A minibinder for a phage tail assembly chaperone

The target is the phage tail assembly chaperone protein, E, or 41 or 14, from an uncultured Caudovirales phage.

Target sequence: MSRYVRTPSKIFTFDGDTITVTLKPLTALDLAQMSDLSTRAEEVRLMGDVLERNVLSVSGLKDADGNSIDVPTLCREAYFVHLAADIFKSLVELSQPANP

Starting binder sequence: MSAVRRRGRELVEEAERYSLQQLIALFGAIFLFFADDEEDRRLVYELFREAVERSSGRLSERERRQAERLLEALRRRWLEALREHRRRRRR

A model of the two together, with the target as the first chain:
Amino acid sequence: MSRYVRTPSKIFTFDGDTITVTLKPLTALDLAQMSDLSTRAEEVRLMGDVLERNVLSVSGLKDADGNSIDVPTLCREAYFVHLAADIFKSLVELSQPANP
Amino acid sequence: MSAVRRRGRELVEEAERYSLQQLIALFGAIFLFFADDEEDRRLVYELFREAVERSSGRLSERERRQAERLLEALRRRWLEALREHRRRRRR
């Protein structure tokens, strides 16, 4: 699809920090992959993959030593699971519903 | 209150905002990220069922069948944990 893709920035609060992420809406394929949810290790990896390819950047997220946390770490580390879930909800809300 | 209950209840209250595919993705994420025990898996099932009921007037026949398949899959995973428990009790 030749698409006009919006990549809005979204702001979250995590542990007192202001986190800015740039998001790409989920594709129809991304949503379809999530529609067959059997809870296996493969499904957890799928969730991380979907986040990583649709979160284009993150800023403001630091570890305990003050080092910047990158997108792969945000998407896969259990410590960030609540933030990742909030981001995923925003990704789904950005996607266009497939209602006939 | 568990993350499952809080996040799932929020989605139920907003269920009319979402298509079936969106609801599946959102409840799936709650299940994968947060539903680590039998009680939370049962709660995901119950809350997703409630969200589907609130959306039922907007779903096509195909979407209703998809929702039923997913509800059955979640129920089976929930029942796998209950099967061992039930063998020791009465069901």

All structures and binding outcomes here are computed predictions, and none comes from an assay.

Mutant 1. Consider tryptophan in place of the binder's Arg7, which is predicted to worsen binding. From the first helix, arginine hydrogen-bonds to the target's His82 and forms a salt bridge with Asp86. Tryptophan instead lies against the target's Ala85 and Lys89, and the salt bridge from binder Glu14 to Lys89 also disappears. The new nonpolar contact apparently cannot repay the lost polar ones. The starting design remains the current lead.

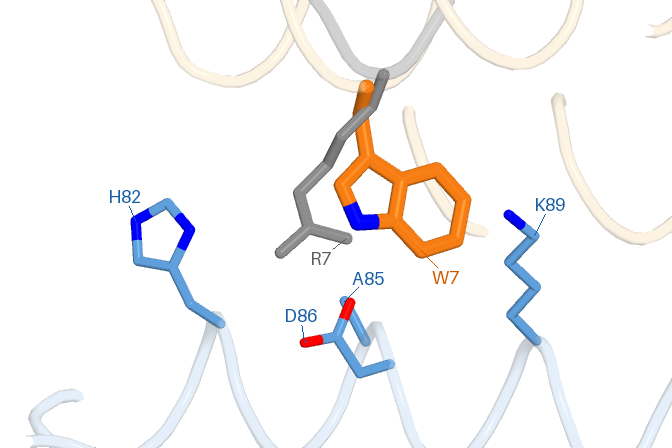
Tryptophan in place of Arg7 near target His82, Ala85, Asp86 and Lys89, with the old side chain gray, the new one orange and target residues blue. In every panel, a dashed line is a polar contact in that particular model; the description keeps to bonds found in a majority of the models.

Mutant 2. Next comes lysine in place of Gly28, in the binder's second helix: predicted binding improves. Glycine only grazes the target's Leu37. Lysine reaches across to hydrogen-bond with the target backbone at Met34 and Asp36, rests against Met34 and forms a salt bridge with Glu43. Backbone carbonyls and a carboxylate are natural partners for its charged tip, which probably explains the gain. This mutant becomes the current lead.

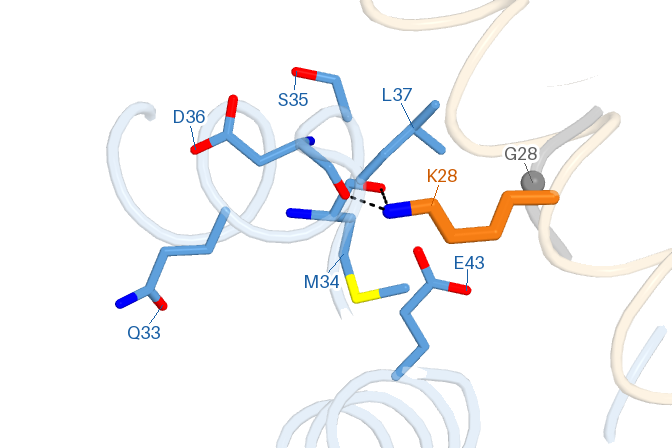
Lysine in place of Gly28, with target Met34, Asp36, Leu37 and Glu43.

Mutant 3. Valine in place of the binder's Leu32 has little effect on predicted binding. Leucine, in the second helix, sits against the target's Glu43 and Met47. Valine keeps both and adds Val44, so a smaller aliphatic side chain seems to serve about equally well. The current lead keeps leucine.

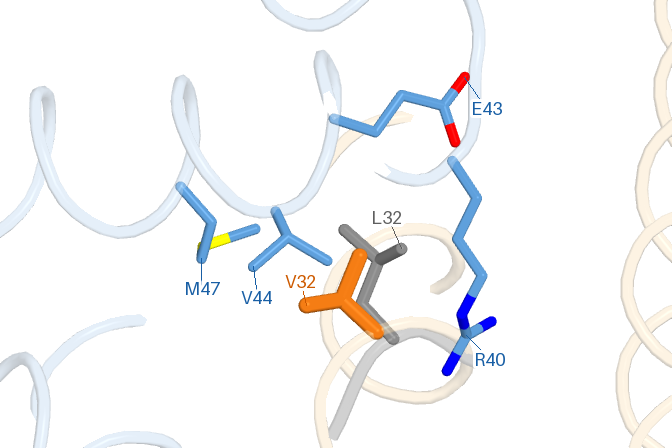
Valine in place of Leu32, with target Glu43, Val44 and Met47.

Mutant 4. With glutamate in place of Tyr18, the binder is predicted to bind far more loosely. Tyrosine, in the loop before the second helix, leans on the target's Glu93 and hydrogen-bonds to it. The mutant has no reliable modelled placement, so its contacts cannot be read. Plausibly, removing the ring and setting one negative charge beside another turns attraction into repulsion. The edit is dropped.

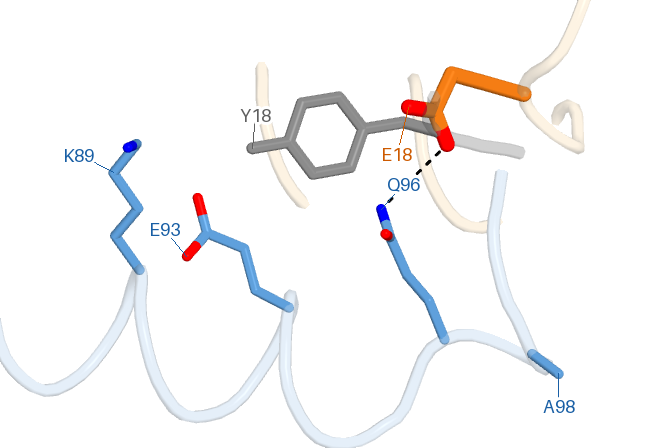
Glutamate in place of Tyr18, with target Lys89, Glu93 and Gln96.

Mutant 5. In silico, leucine in place of the binder's Phe33 should lower affinity for the target. The ring, on the second helix, covers a hydrophobic patch formed by the target's Met47, Val81, Ala84 and Ala85. Leucine misses Ala84, while binder Ala25 loses target Phe88 and binder Leu32 loses Met47. The smaller side chain probably underfills the patch and unsettles its neighbours. Phenylalanine stays.

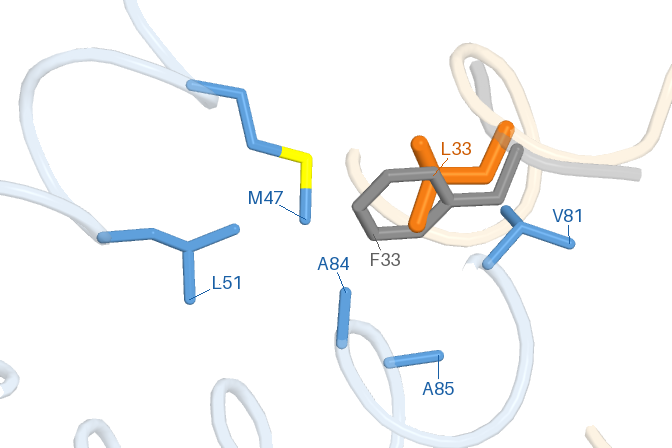
Leucine in place of Phe33, with target Met47, Val81, Ala84 and Ala85.

Mutant 6. Consider tyrosine in place of Arg41, in the binder's third helix, which is expected to improve binding. Arginine has no lasting contact with the target, whereas tyrosine hydrogen-bonds to the target's Arg40. That residue also gains hydrogen bonds to the binder backbone at Phe31 and Ala35, and nestles against Phe31. Exchanging a positive charge for a neutral hydrogen-bond partner may let Arg40 settle into the binder. This mutant, which retains Lys28, becomes the current lead.

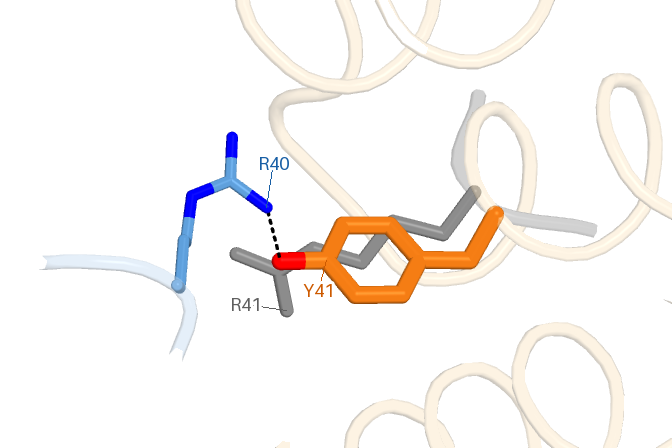
Tyrosine in place of Arg41, with target Arg40.

Mutant 7. The edit here is proline in place of the binder's Ala3: predicted binding holds. Alanine just brushes the target's His82, and proline meets it more fully, while binder Glu14 comes near the like-charged target Glu93. Proline is often tolerated at the start of a helix, as here, but the added contact brings no evident benefit. The current lead is unchanged.

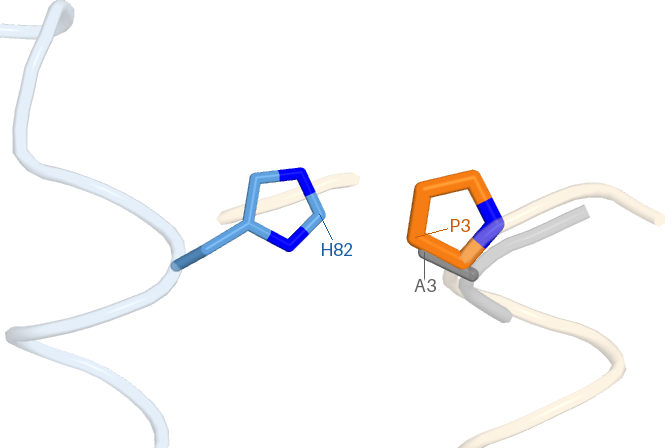
Proline in place of Ala3, with target His82.

Mutant 8. Tyrosine in place of the binder's Leu26 greatly weakens predicted binding. From the second helix, leucine fits against the target's Phe88, Lys89 and Val92. Tyrosine keeps Lys89 and Val92 but loses Phe88, and binder Gln21 parts from target Leu31. The longer, polar-tipped ring probably cannot seat itself in the space leucine fills. Leucine is retained.

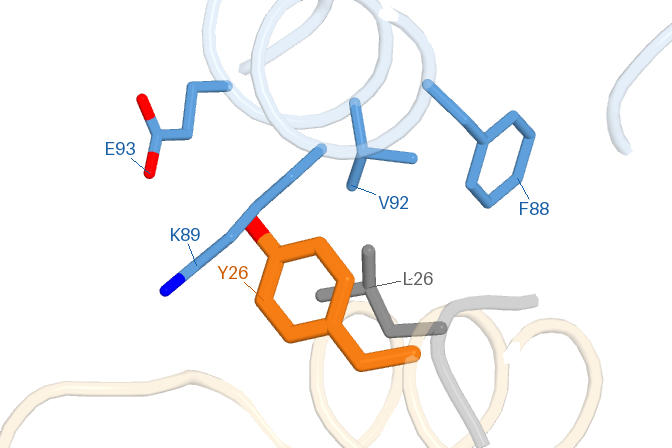
Tyrosine in place of Leu26, with target Phe88, Lys89 and Val92.

Mutant 9. With glutamate in place of Ala73, in its fourth helix, the binder is expected to bind as before. Both side chains touch the target's Leu37, and no other contact changes. The carboxylate finds no partner on the target and presumably stays in solvent. The edit is not carried forward.

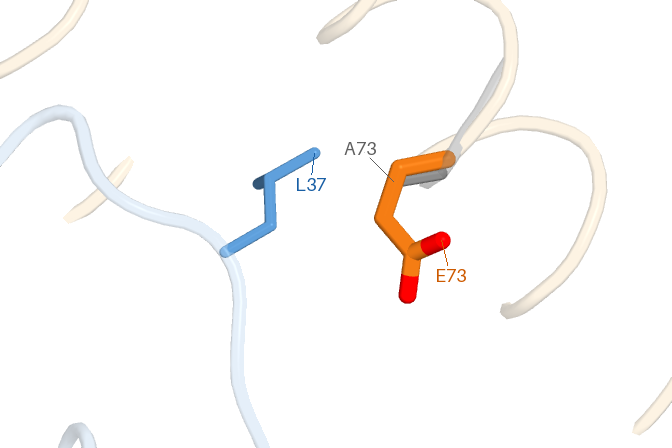
Glutamate in place of Ala73, with target Leu37.

Mutant 10. In silico, serine in place of the binder's Ile24 should lower affinity sharply. Isoleucine, in the second helix, lies against the target's Ser35. Serine keeps that contact and adds a hydrogen bond to the Ser35 backbone, and binder Lys28 gains one to the backbone of target Gln33. However, binder Ala35 and Tyr41 both lose their bonds to target Arg40. Isoleucine's shape may help position the binder for those more distant interactions. The current lead stands.

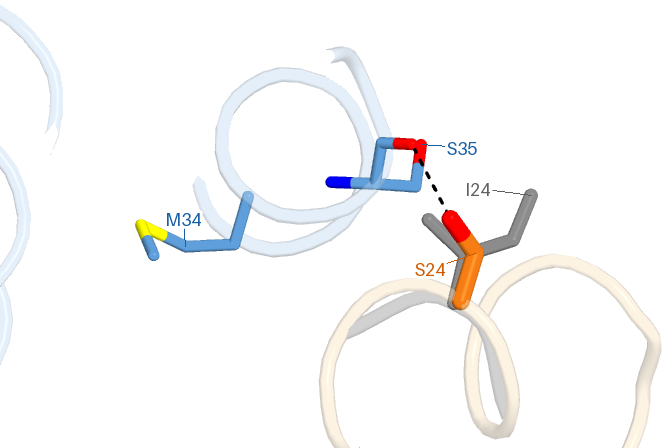
Serine in place of Ile24, with target Met34 and Ser35.

Mutant 11. Consider methionine in place of the binder's Glu14, which tends to leave predicted binding alone. This first-helix glutamate forms a salt bridge with the target's Lys89 in the starting design, but hardly reaches it in the current lead. Methionine makes no consistent target contact, so there seems to be little to lose or gain. Glutamate stays.

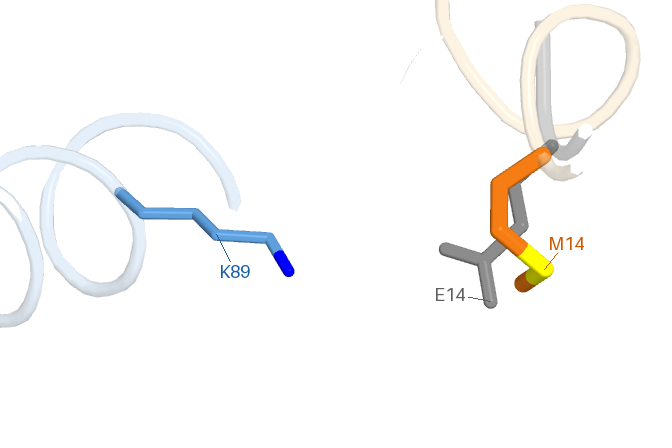
Methionine in place of Glu14, with target Lys89.

Mutant 12. Next is lysine in place of the binder's Phe33: predicted binding worsens greatly. Lysine still reaches the target's Met47 and Val81 but gives up Ala84 and Ala85, and binder Leu32 again loses Met47. Like leucine, it covers less of the patch than the ring does. It also brings an unpaired charge to a nonpolar surface, a likely reason for the larger penalty. The edit is discarded.

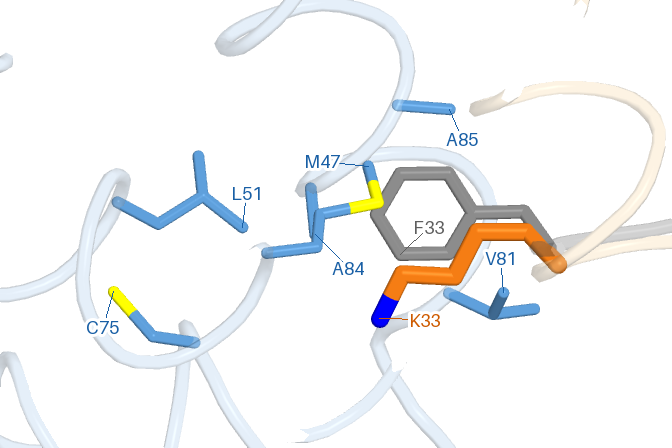
Lysine in place of Phe33, with target Met47, Val81, Ala84 and Ala85.

Mutant 13. Tyrosine in place of the binder's Ile24 weakens modelled binding. It touches the target's Ser35 as isoleucine does, but binder Lys28 loses its bond to the target's Asp36 backbone. Binder Phe31 also lets go of target Arg40, although binder Arg77 now touches that residue. Both serine and tyrosine disturb the hold on Arg40, which suggests that a medium-sized hydrophobic side chain seats this region best. Isoleucine is kept.

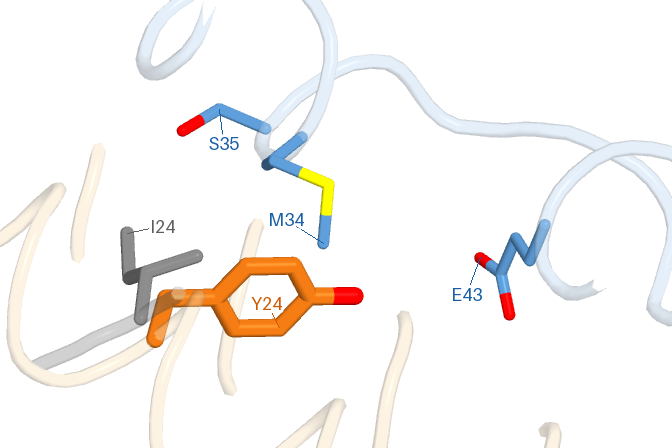
Tyrosine in place of Ile24, with target Met34, Ser35 and Glu43.

Mutant 14. With phenylalanine in place of Leu32, the binder is predicted to bind more loosely. The ring keeps the target's Glu43 but leaves Met47 for Leu37 and Arg40, and the backbone hydrogen bond to Arg40 passes from binder Phe31 to position 32. Binder Ala25 loses target Phe88, and binder Phe33 loses target Ala84. Since valine is tolerated, the likely problem is excess bulk that displaces neighbouring contacts. The current lead keeps leucine.

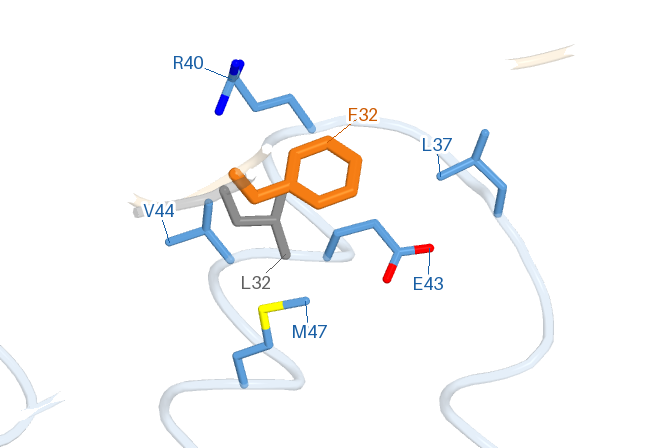
Phenylalanine in place of Leu32, with target Leu37, Arg40, Glu43 and Met47.

Mutant 15. In silico, arginine in place of the binder's Leu26 should lower affinity steeply. The predicted complex is too uncertain to show what replaces leucine's contacts with the target's Phe88, Lys89 and Val92. Arginine, like tyrosine, is longer and more polar than leucine, and its charge may also be repelled by Lys89. The site appears to need a compact nonpolar group, and leucine stays.

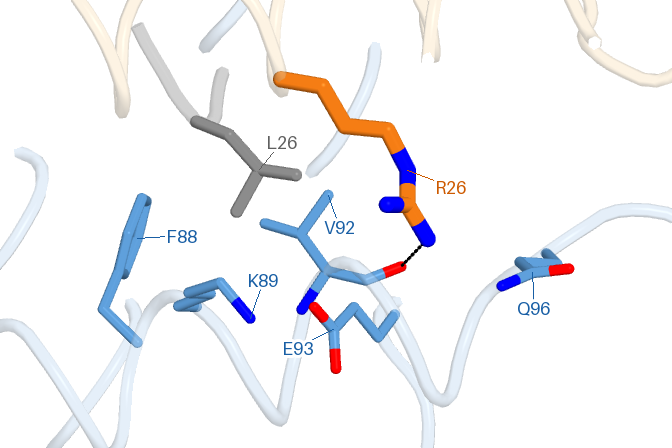
Arginine in place of Leu26, with target Phe88, Lys89 and Val92.

Mutant 16. Consider lysine in place of the binder's Ala29, which is predicted to worsen binding severely. Alanine's methyl group, on the second helix, sits directly against the target's Phe88. No dependable binding arrangement emerges with lysine. There is probably no room for a long, charged side chain at such a close hydrophobic contact. The edit is dropped.

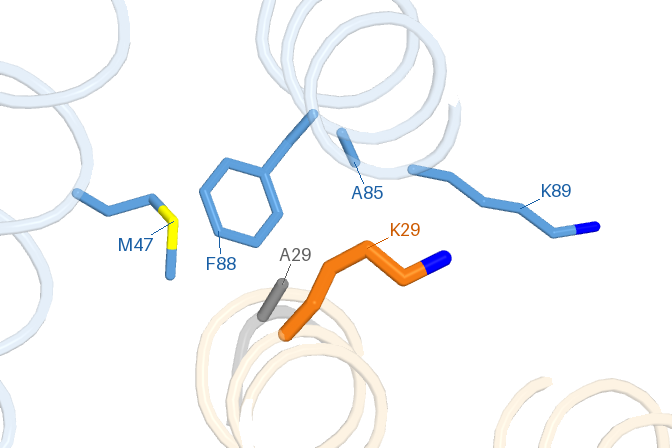
Lysine in place of Ala29, with target Met47, Ala85 and Phe88.

Mutant 17. The edit here is serine in place of the binder's Ala35: predicted binding holds. This residue, in the loop after the second helix, hydrogen-bonds to the target's Arg40 through its backbone. Serine makes the same bond, which presumably is why the small change of side chain matters little. The current lead is unchanged.

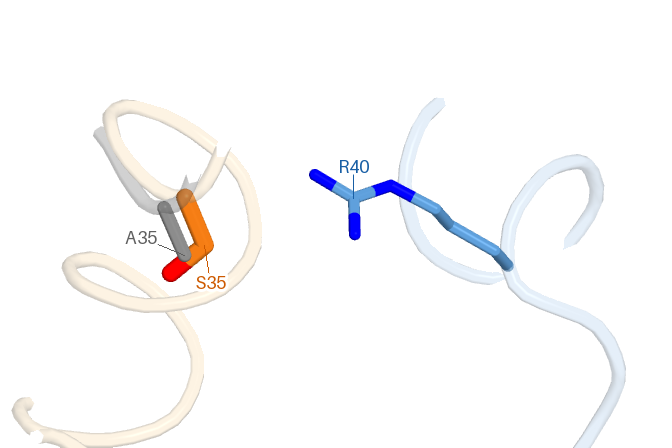
Serine in place of Ala35, with target Arg40.

The best design overall is mutant 6, carrying lysine in place of Gly28 and tyrosine in place of Arg41. It is predicted to bind far better than the starting design, and its interface is modelled with confidence.

Final binder sequence: MSAVRRRGRELVEEAERYSLQQLIALFKAIFLFFADDEEDYRLVYELFREAVERSSGRLSERERRQAERLLEALRRRWLEALREHRRRRRR

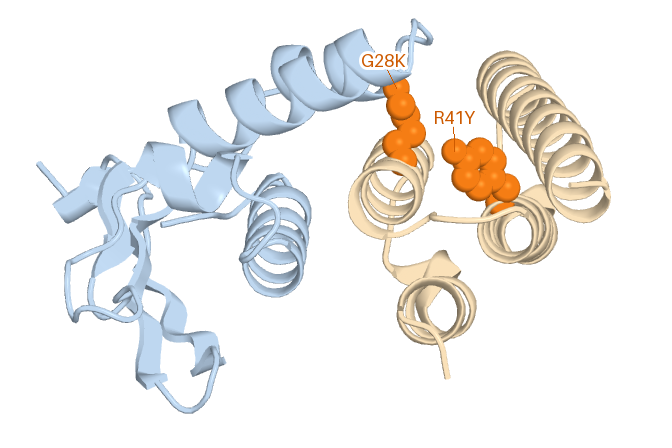
The whole final complex, with the target pale blue, the binder pale orange and the side chains that differ from the start as orange spheres.

Against this target, the predictions favor a closely fitted hydrophobic face on the binder's second helix. That means an aromatic ring at position 33 for the target's Met47, Val81, Ala84 and Ala85, and leucine at 26 and a small residue at 29 against the target's Phe88. Binder position 32 suits leucine or valine, and 24 suits isoleucine. Binder Gln22, Ala25 and Phe34 also contribute contacts, but are untested.

Around this core, the predictions favor polar groups with specific partners. Binder Lys28 serves target Glu43 and the nearby backbone, Tyr41 serves target Arg40, Tyr18 serves target Glu93, and Arg7 serves target His82 and Asp86. The substitutions at binder positions 3, 14, 35 and 73 make little predicted difference. The changes to avoid are positive charge at binder positions 26, 29 and 33, a negative charge at 18, a smaller side chain at 33, a much smaller or larger one at 24, and bulky rings at 7, 26 and 32.